# Reading a nanobody interface with a RelE/ParE family toxin

The target is a type II toxin-antitoxin system RelE/ParE family toxin from Bacteroides: MEIVWLASAIEDFVSLLEKVDSLFGKAVATKVKYKISSHINLLASFPCMGMRDFYFSDDKYDVRYLINTPNVIYYAISRNEILIISILDTRQSPEMIRHTIAEILKQSR

The starting binder is a nanobody (VHH): EVQLVESGGGLVQAGGSLRLSCAASGFTSSRYEDGWYRQAPGKQRVVVASIDSSGTTGYANSVKGRFTISRDNAKNTVYLQMNSLKPEDTAVYYCARDTYTGRGFRESWGQGTQVTVSS

In silico complex, binder last:
């Protein structure tokens, strides 16, 4: 299946890597970059490997997430595509995470 | 697709200097990051330096203060100025361009250029 990143996911990924570089240096940021990207790329072969999010899933979109500690990667399965929605820090409250995902989904519709 | 060609490697004595070049050609998005990586024999390829499309740089701790990454946008060429070279800097040096698009993170690599630092 084809993986498509929403603009929000691209921005989240770049911002996360900039923060890691600032705090821990470029070598650590490079490791995090490949850890996240290789995890996402598994979805091309295993689209249902993530945990299903029943709050956001509906008849059109099967919304799921991957745990890539300390981050969570939200995605949706739609037709022949995997949409990468957002990459969020799991130390945020679950309510904050849900509000963020809801906002992105509304703007993408 | 981006194509990358490195040049400027060679043999140099410890304490010496080299300047590596990486000429980029082909299509790229407006959001990208260029980097220099190196791989010593029997070791993993590791990042040395990076420069993003806005000009922000980053360095591995082992090369800070000795190496400088820069870019000439008119020539679409990235440079690595390597000063105070040590035998431990001996490696194949690769340039890479990371692009961030709706197709995700994509990475293009050059073929590499050998740098050998003799004592």
């Amino acid at each position: 299946m084809e993986i498509v990143w929403l603009a929000s996911a691209i921005e989240d990924f770049v911002s996360l890597l900039e923060k890691v570089d600032s705090l821990f240096g470029k070598a650590v940021a490079t490791k995090v970059k490949y850890k996240i990207s290789s995890h996402i790329n598994l979805l091309a072969s295993f689209p249902c490997m993530g945990m299903r999010d029943f709050y956001f899933s509906d008849d059109k979109y099967d919304v799921r997430y991957l745990i890539n500690t300390p981050n969570v990667i939200y995605y949706a399965i739609s037709r022949n595509e995997i949409l990468i929605i957002s990459i969020l820090d799991t130390r945020q409250s679950p309510e904050m995470i849900r509000h963020t995902i809801a906002e992105i989904l509304k703007q993408s519709r | 697709e981006v194509q990358l060609v490195e040049s400027g490697g060679g043999l140099v004595q410890a304490g010496g200097s080299l300047r590596l070049s990486c000429a980029a050609s082909g299509f790229t998005s407006s959001r990208y990051e260029d980097g220099w990586y190196r791989q010593a024999p029997g070791k993993q390829r590791v990042v040395v330096a990076s420069i993003d499309s806005s000009g922000t740089t980053g360095y591995a701790n082992s090369v800070k203060g000795r190496f400088t990454i820069s870019r000439d946008n008119a020539k679409n060429t990235v440079y690595l100025q390597m000063n105070s070279l040590k035998p431990e800097d001996t490696a194949v040096y690769y340039c890479a361009r990371d692009t961030y698009t709706g197709r995700g993170f994509r990475e293009s690599w050059g073929q590499g250029t050998q740098v050998t630092v003799s004592s």

The site spans a target strand around W5 and a helical surface, where F13, V14 and Y34 offer nonpolar packing and K26 and K33 carry positive charge. Numbering is sequential along each chain and follows no antibody scheme. All structures and binding outcomes here are computational predictions, not measured in any experiment.

Each variant mutates the reference, the best binder so far, and is compared with it.

## T101R

Q: What happens when T101R puts a long, charged side chain into CDR3?

A: The variant scores below the reference. T101 only grazes target W5 and I10, and arginine may suit these nonpolar neighbors poorly, though the model cannot place the variant reliably.

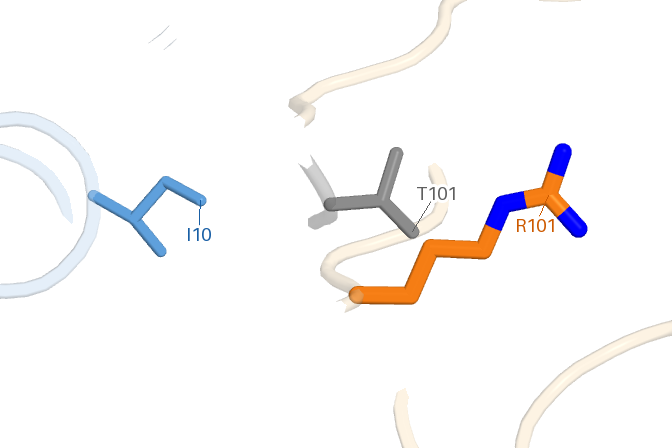
T101R near target I10, with the old side chain gray, the new one orange and the target blue. Only one of the repeated predictions is pictured each time, with dashes for its possible hydrogen bonds; the description keeps to bonds found in a majority of the models.

## D52I and G104K

Q: How does D52I in CDR2 fare together with G104K in CDR3?

A: The predicted effect is negative. D52 lies near the like-charged target E18, while G104 brushes target W5. Any relief from removing that charge may be outweighed by added bulk, but the new pose is uncertain and neither mutation is tested alone.

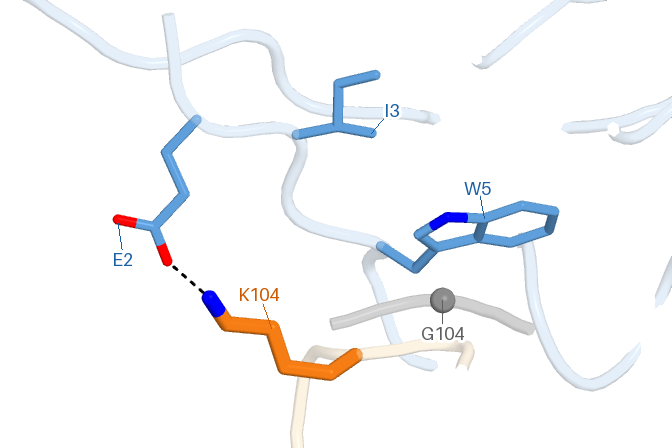
G104K beside target E2, I3 and W5.

## Y59I and Y100L

Q: What if two tyrosines become aliphatic, through Y59I in CDR2 and Y100L in CDR3?

A: The pair is computed to be strongly unfavorable. Y59 hardly meets target K26, whereas Y100 rests against target F13 and V14. Losing the latter ring is a plausible cause, but no dependable pose emerges and the mutations cannot be separated.

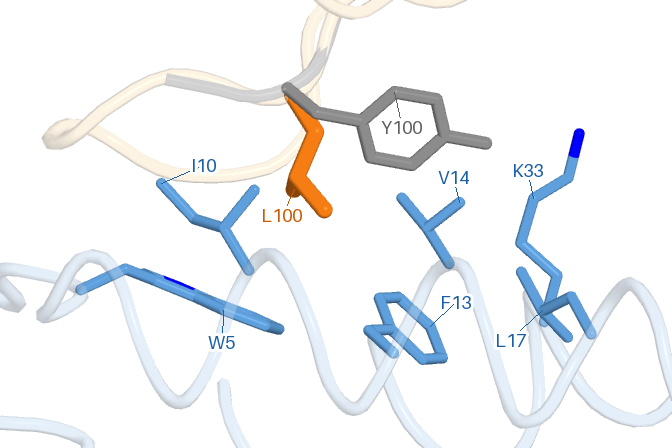
Y100L among target residues including F13, V14 and K33.

## E33W and D98W

Q: What comes of exchanging acids for aromatic rings, with E33W in CDR1 and D98W in CDR3?

A: By the model, this variant is far less likely to bind. Binder E33 forms salt bridges with target K26 and K33, and D98 also pairs with K33. The tryptophans have no trustworthy placement, but they remove these charges and may crowd the site.

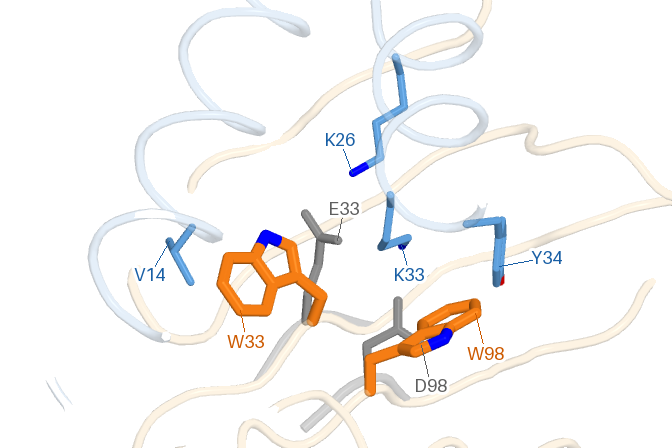
E33W and D98W laid onto the reference pose, with target V14, K26, K33 and Y34.

## G58Y

Q: How does CDR2 respond to the ring added by G58Y?

A: The mutation is computed to be unfavorable. G58 has no consistent target contact, and the variant's pose is unresolved, so contacts do not explain the result.

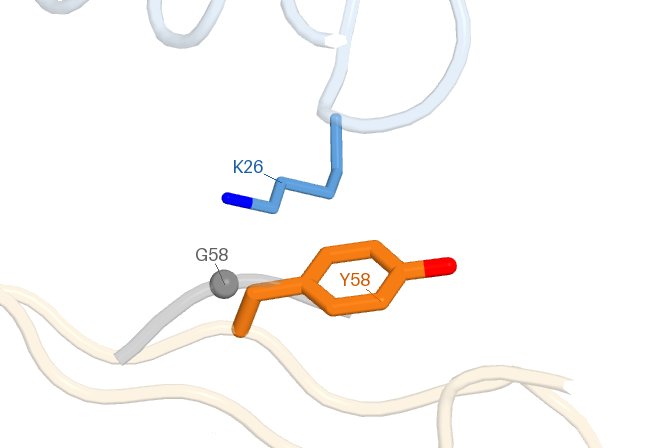
G58Y with target K26.

## D98N

Q: What does D98N do, swapping a CDR3 acid for its amide?

A: It scores below the reference. Asparagine is close to aspartate in shape but cannot form its salt bridge with target K33. This suggests that the charge matters, although the new contacts are uncertain.

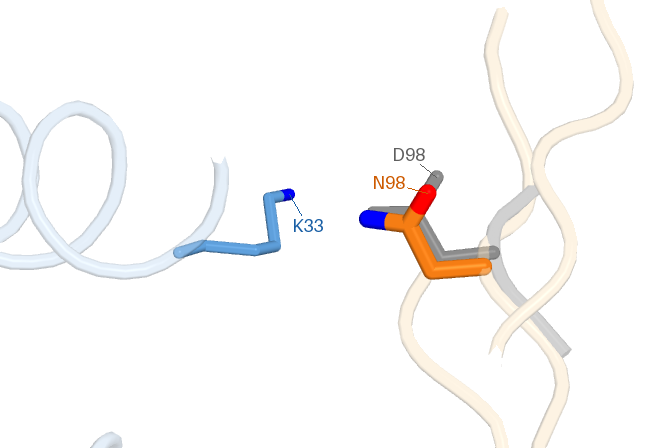
D98N beside target K33.

## E33Q

Q: And the corresponding swap in CDR1, E33Q?

A: The predicted effect is strongly negative. Glutamine retains the size of E33 without the charge that attracts target K26 and K33. No clear pose results, but lost charge could account for both this and the tryptophan variant.

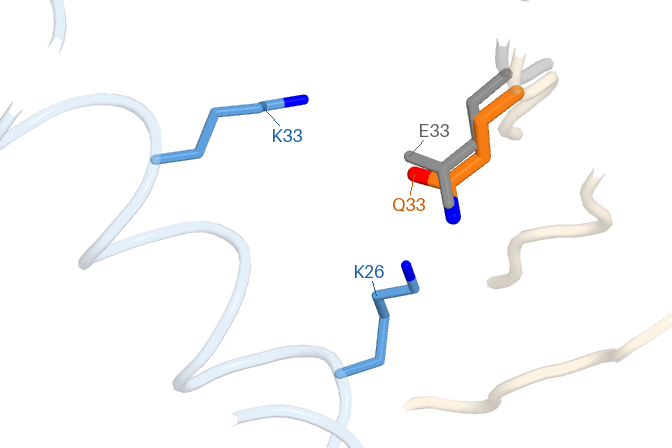
E33Q with target K26 and K33.

## F105G

Q: What follows when F105G removes a side chain from CDR3?

A: The variant scores far below the reference. F105 nestles against target F13, K33, Y34 and S37. Glycine presumably leaves that space empty and loosens the loop, though the model settles on no arrangement.

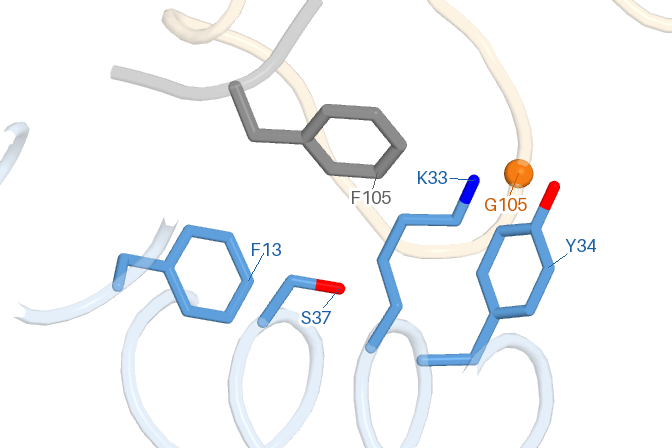
F105G laid onto the reference pose, with target F13, K33, Y34 and S37.

## G102V

Q: What follows when G102V adds a branched side chain to CDR3?

A: The predicted effect is positive, and this variant becomes the reference. Glycine and valine both make a backbone-to-backbone hydrogen bond with target W5. The contact is unchanged, so one possible explanation is that valine, which favors extended backbones, steadies the loop against the target strand.

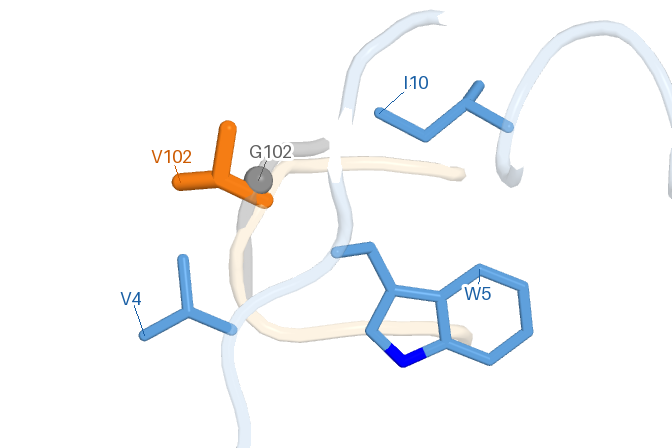
G102V alongside target V4, W5 and I10.

## E107Q

Q: How does E107Q, which neutralizes a CDR3 acid, compare?

A: It scores above the reference and is carried forward with V102. Like glutamate, glutamine lies against target Y34 and hydrogen-bonds to it, so this contact appears to need no charge. Binder Y100 also gains a hydrogen bond to target K33, which may contribute.

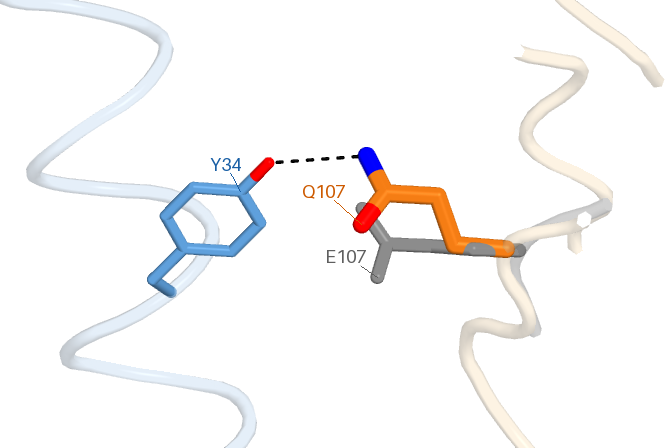
E107Q beside target Y34.

## R31T

Q: What is the effect of R31T, placing a small polar residue in CDR1?

A: The predicted effect is about neutral, and the reference keeps arginine. R31 forms a salt bridge with target E11 and leans on V14, while threonine only skims V14. New packing between binder Y100 and target L17 may offset the loss.

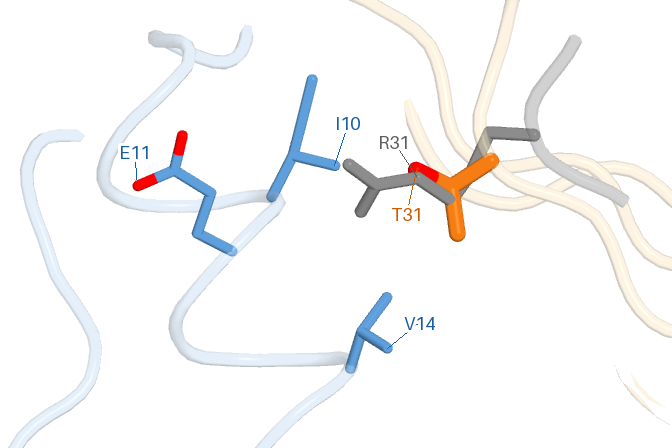
R31T with target I10, E11 and V14.

## R31L

Q: What about a hydrophobic residue there, with R31L?

A: This mutation is computed to be strongly unfavorable. Leucine also gives up the salt bridge to target E11 and makes only glancing contact with I10 and V14. Since threonine is tolerated, lost charge cannot be the whole explanation; the difference may be that leucine brings no compensating contact elsewhere.

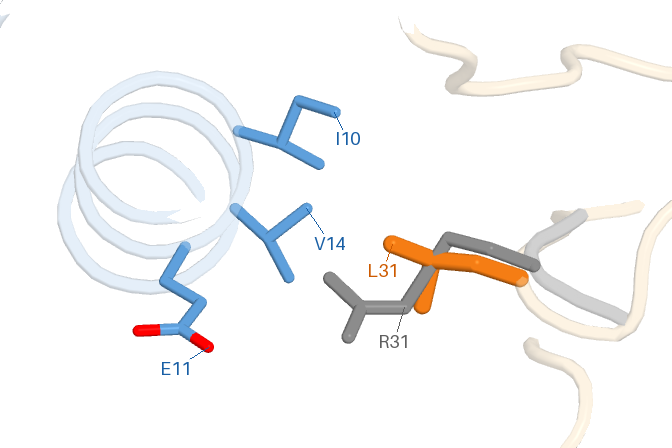
R31L with target I10, E11 and V14.

## Y100R

Q: How does Y100R, trading a CDR3 ring for a positive charge, turn out?

A: The variant is much less likely to bind, by the model. Y100 covers target F13 and V14 and now hydrogen-bonds to K33. Arginine's position is uncertain, but it probably fits the nonpolar patch less well and may repel the lysine.

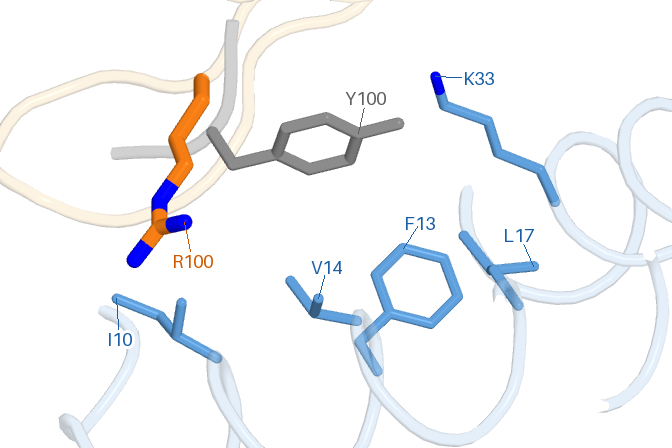
Y100R among target residues including F13, V14 and K33.

## S50F

Q: What does a large nonpolar ring do in CDR2, with S50F?

A: It scores far below the reference. S50 touches target K26 and hydrogen-bonds to it. Phenylalanine's side chain cannot make that bond and may be too bulky, an inference with no reliable structure to confirm it.

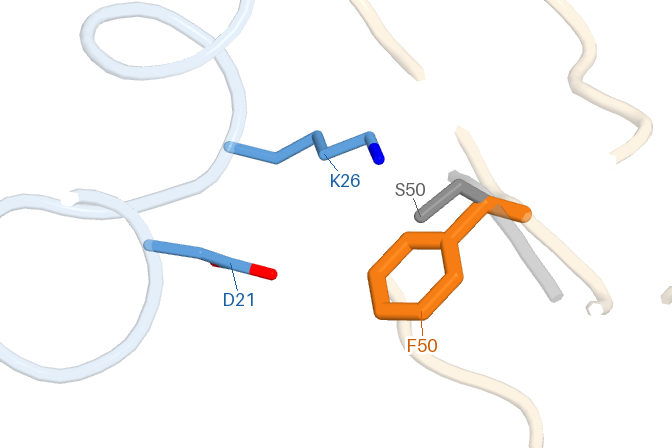
S50F near target D21 and K26.

## R103T

Q: What happens when R103T shortens a CDR3 side chain?

A: The predicted effect is negative. Arginine's salt bridge with target E2 gives way to faint contact between threonine and target I3 and W5, which seems too little to replace it.

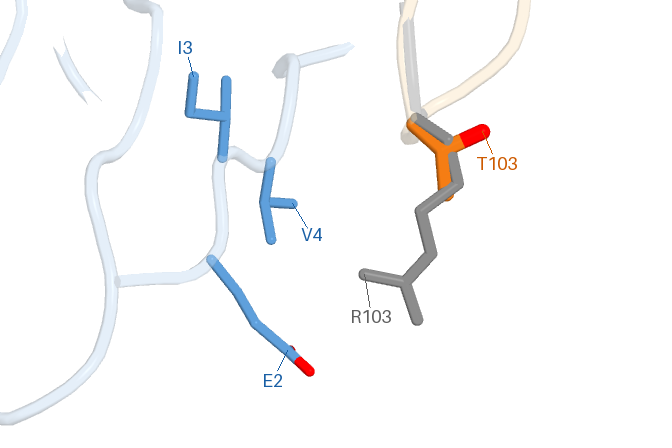
R103T beside target E2, I3 and V4.

## S50Q and T101S

Q: How do two polar exchanges, S50Q in CDR2 and T101S in CDR3, fare together?

A: The pair is computed to be favorable, and both mutations join the reference. Q50 preserves the hydrogen bond and packing with target K26, and S101 brushes target W5 and I10 as threonine does. Elsewhere, binder F105 regains the packing on target F13 seen at the start, while binder E33 loses its salt bridge to K26. Glutamine's flexible polar side chain may suit the lysine, but neither mutation can be credited alone.

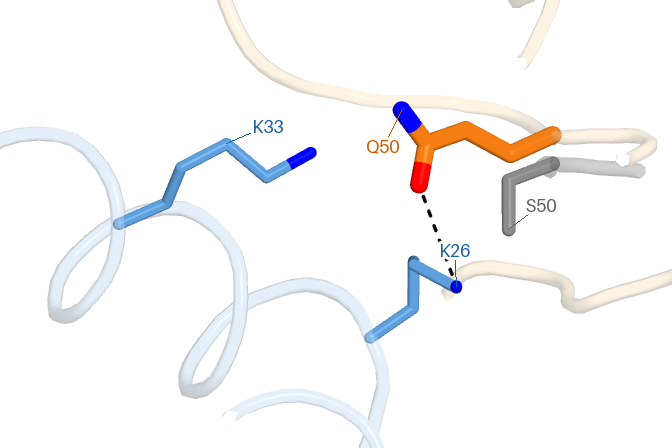
S50Q with target K26 and K33.

## G58M

Q: What does G58M do, giving CDR2 a flexible nonpolar side chain?

A: By the model, the variant is far less likely to bind. G58 now lightly touches target K26, and methionine's contacts cannot be assigned with confidence. Together with G58Y, this hints that the position has little room or needs glycine's backbone freedom.

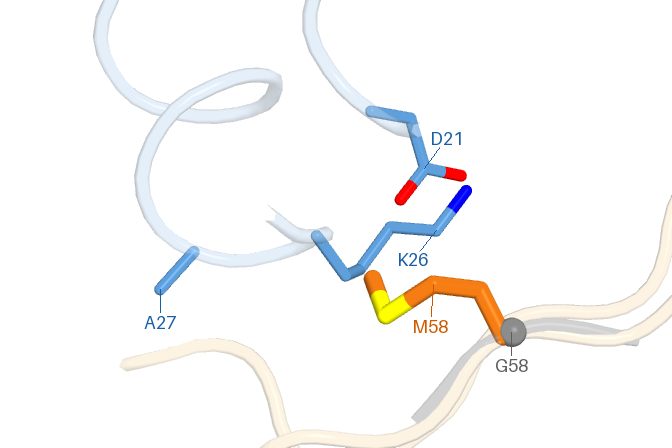
G58M laid onto the reference pose, with target D21, K26 and A27.

## The resulting design

The best design combines S50Q, T101S, G102V and E107Q. It scores far above the start, and its interface is predicted with confidence.

Its sequence is: EVQLVESGGGLVQAGGSLRLSCAASGFTSSRYEDGWYRQAPGKQRVVVAQIDSSGTTGYANSVKGRFTISRDNAKNTVYLQMNSLKPEDTAVYYCARDTYSVRGFRQSWGQGTQVTVSS

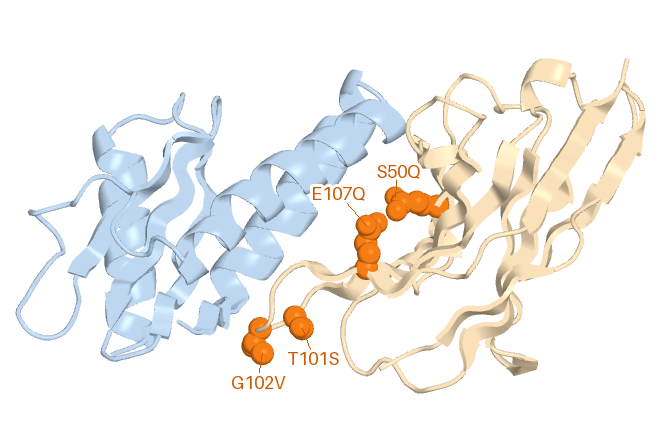
The final complex, with the target pale blue, the binder pale orange and side chains that differ from the start as orange spheres.

## What this target wants from a binder

The predictions favor aromatic side chains at binder positions 100 and 105, against the target's helical surface around F13, and acids at binder positions 33 and 98, facing target K33. Around this core, they favor neutral hydrogen-bonding residues: Q107 at target Y34, and serine or glutamine at position 50 beside target K26, with glutamine tested only alongside S101. Valine is preferred to glycine at 102, where the backbone pairs with target W5. Framework V47 lies against target K26, A27 and T30 but is never varied.

At the edges, the model accepts arginine or threonine at binder position 31 and prefers arginine to threonine at 103, although the salt bridge to target E2 is not among the final contacts. The predictions argue against leucine at 31, phenylalanine at 50, large residues at 58 and arginine at 101, and against removing the core's negative charges or aromatic rings.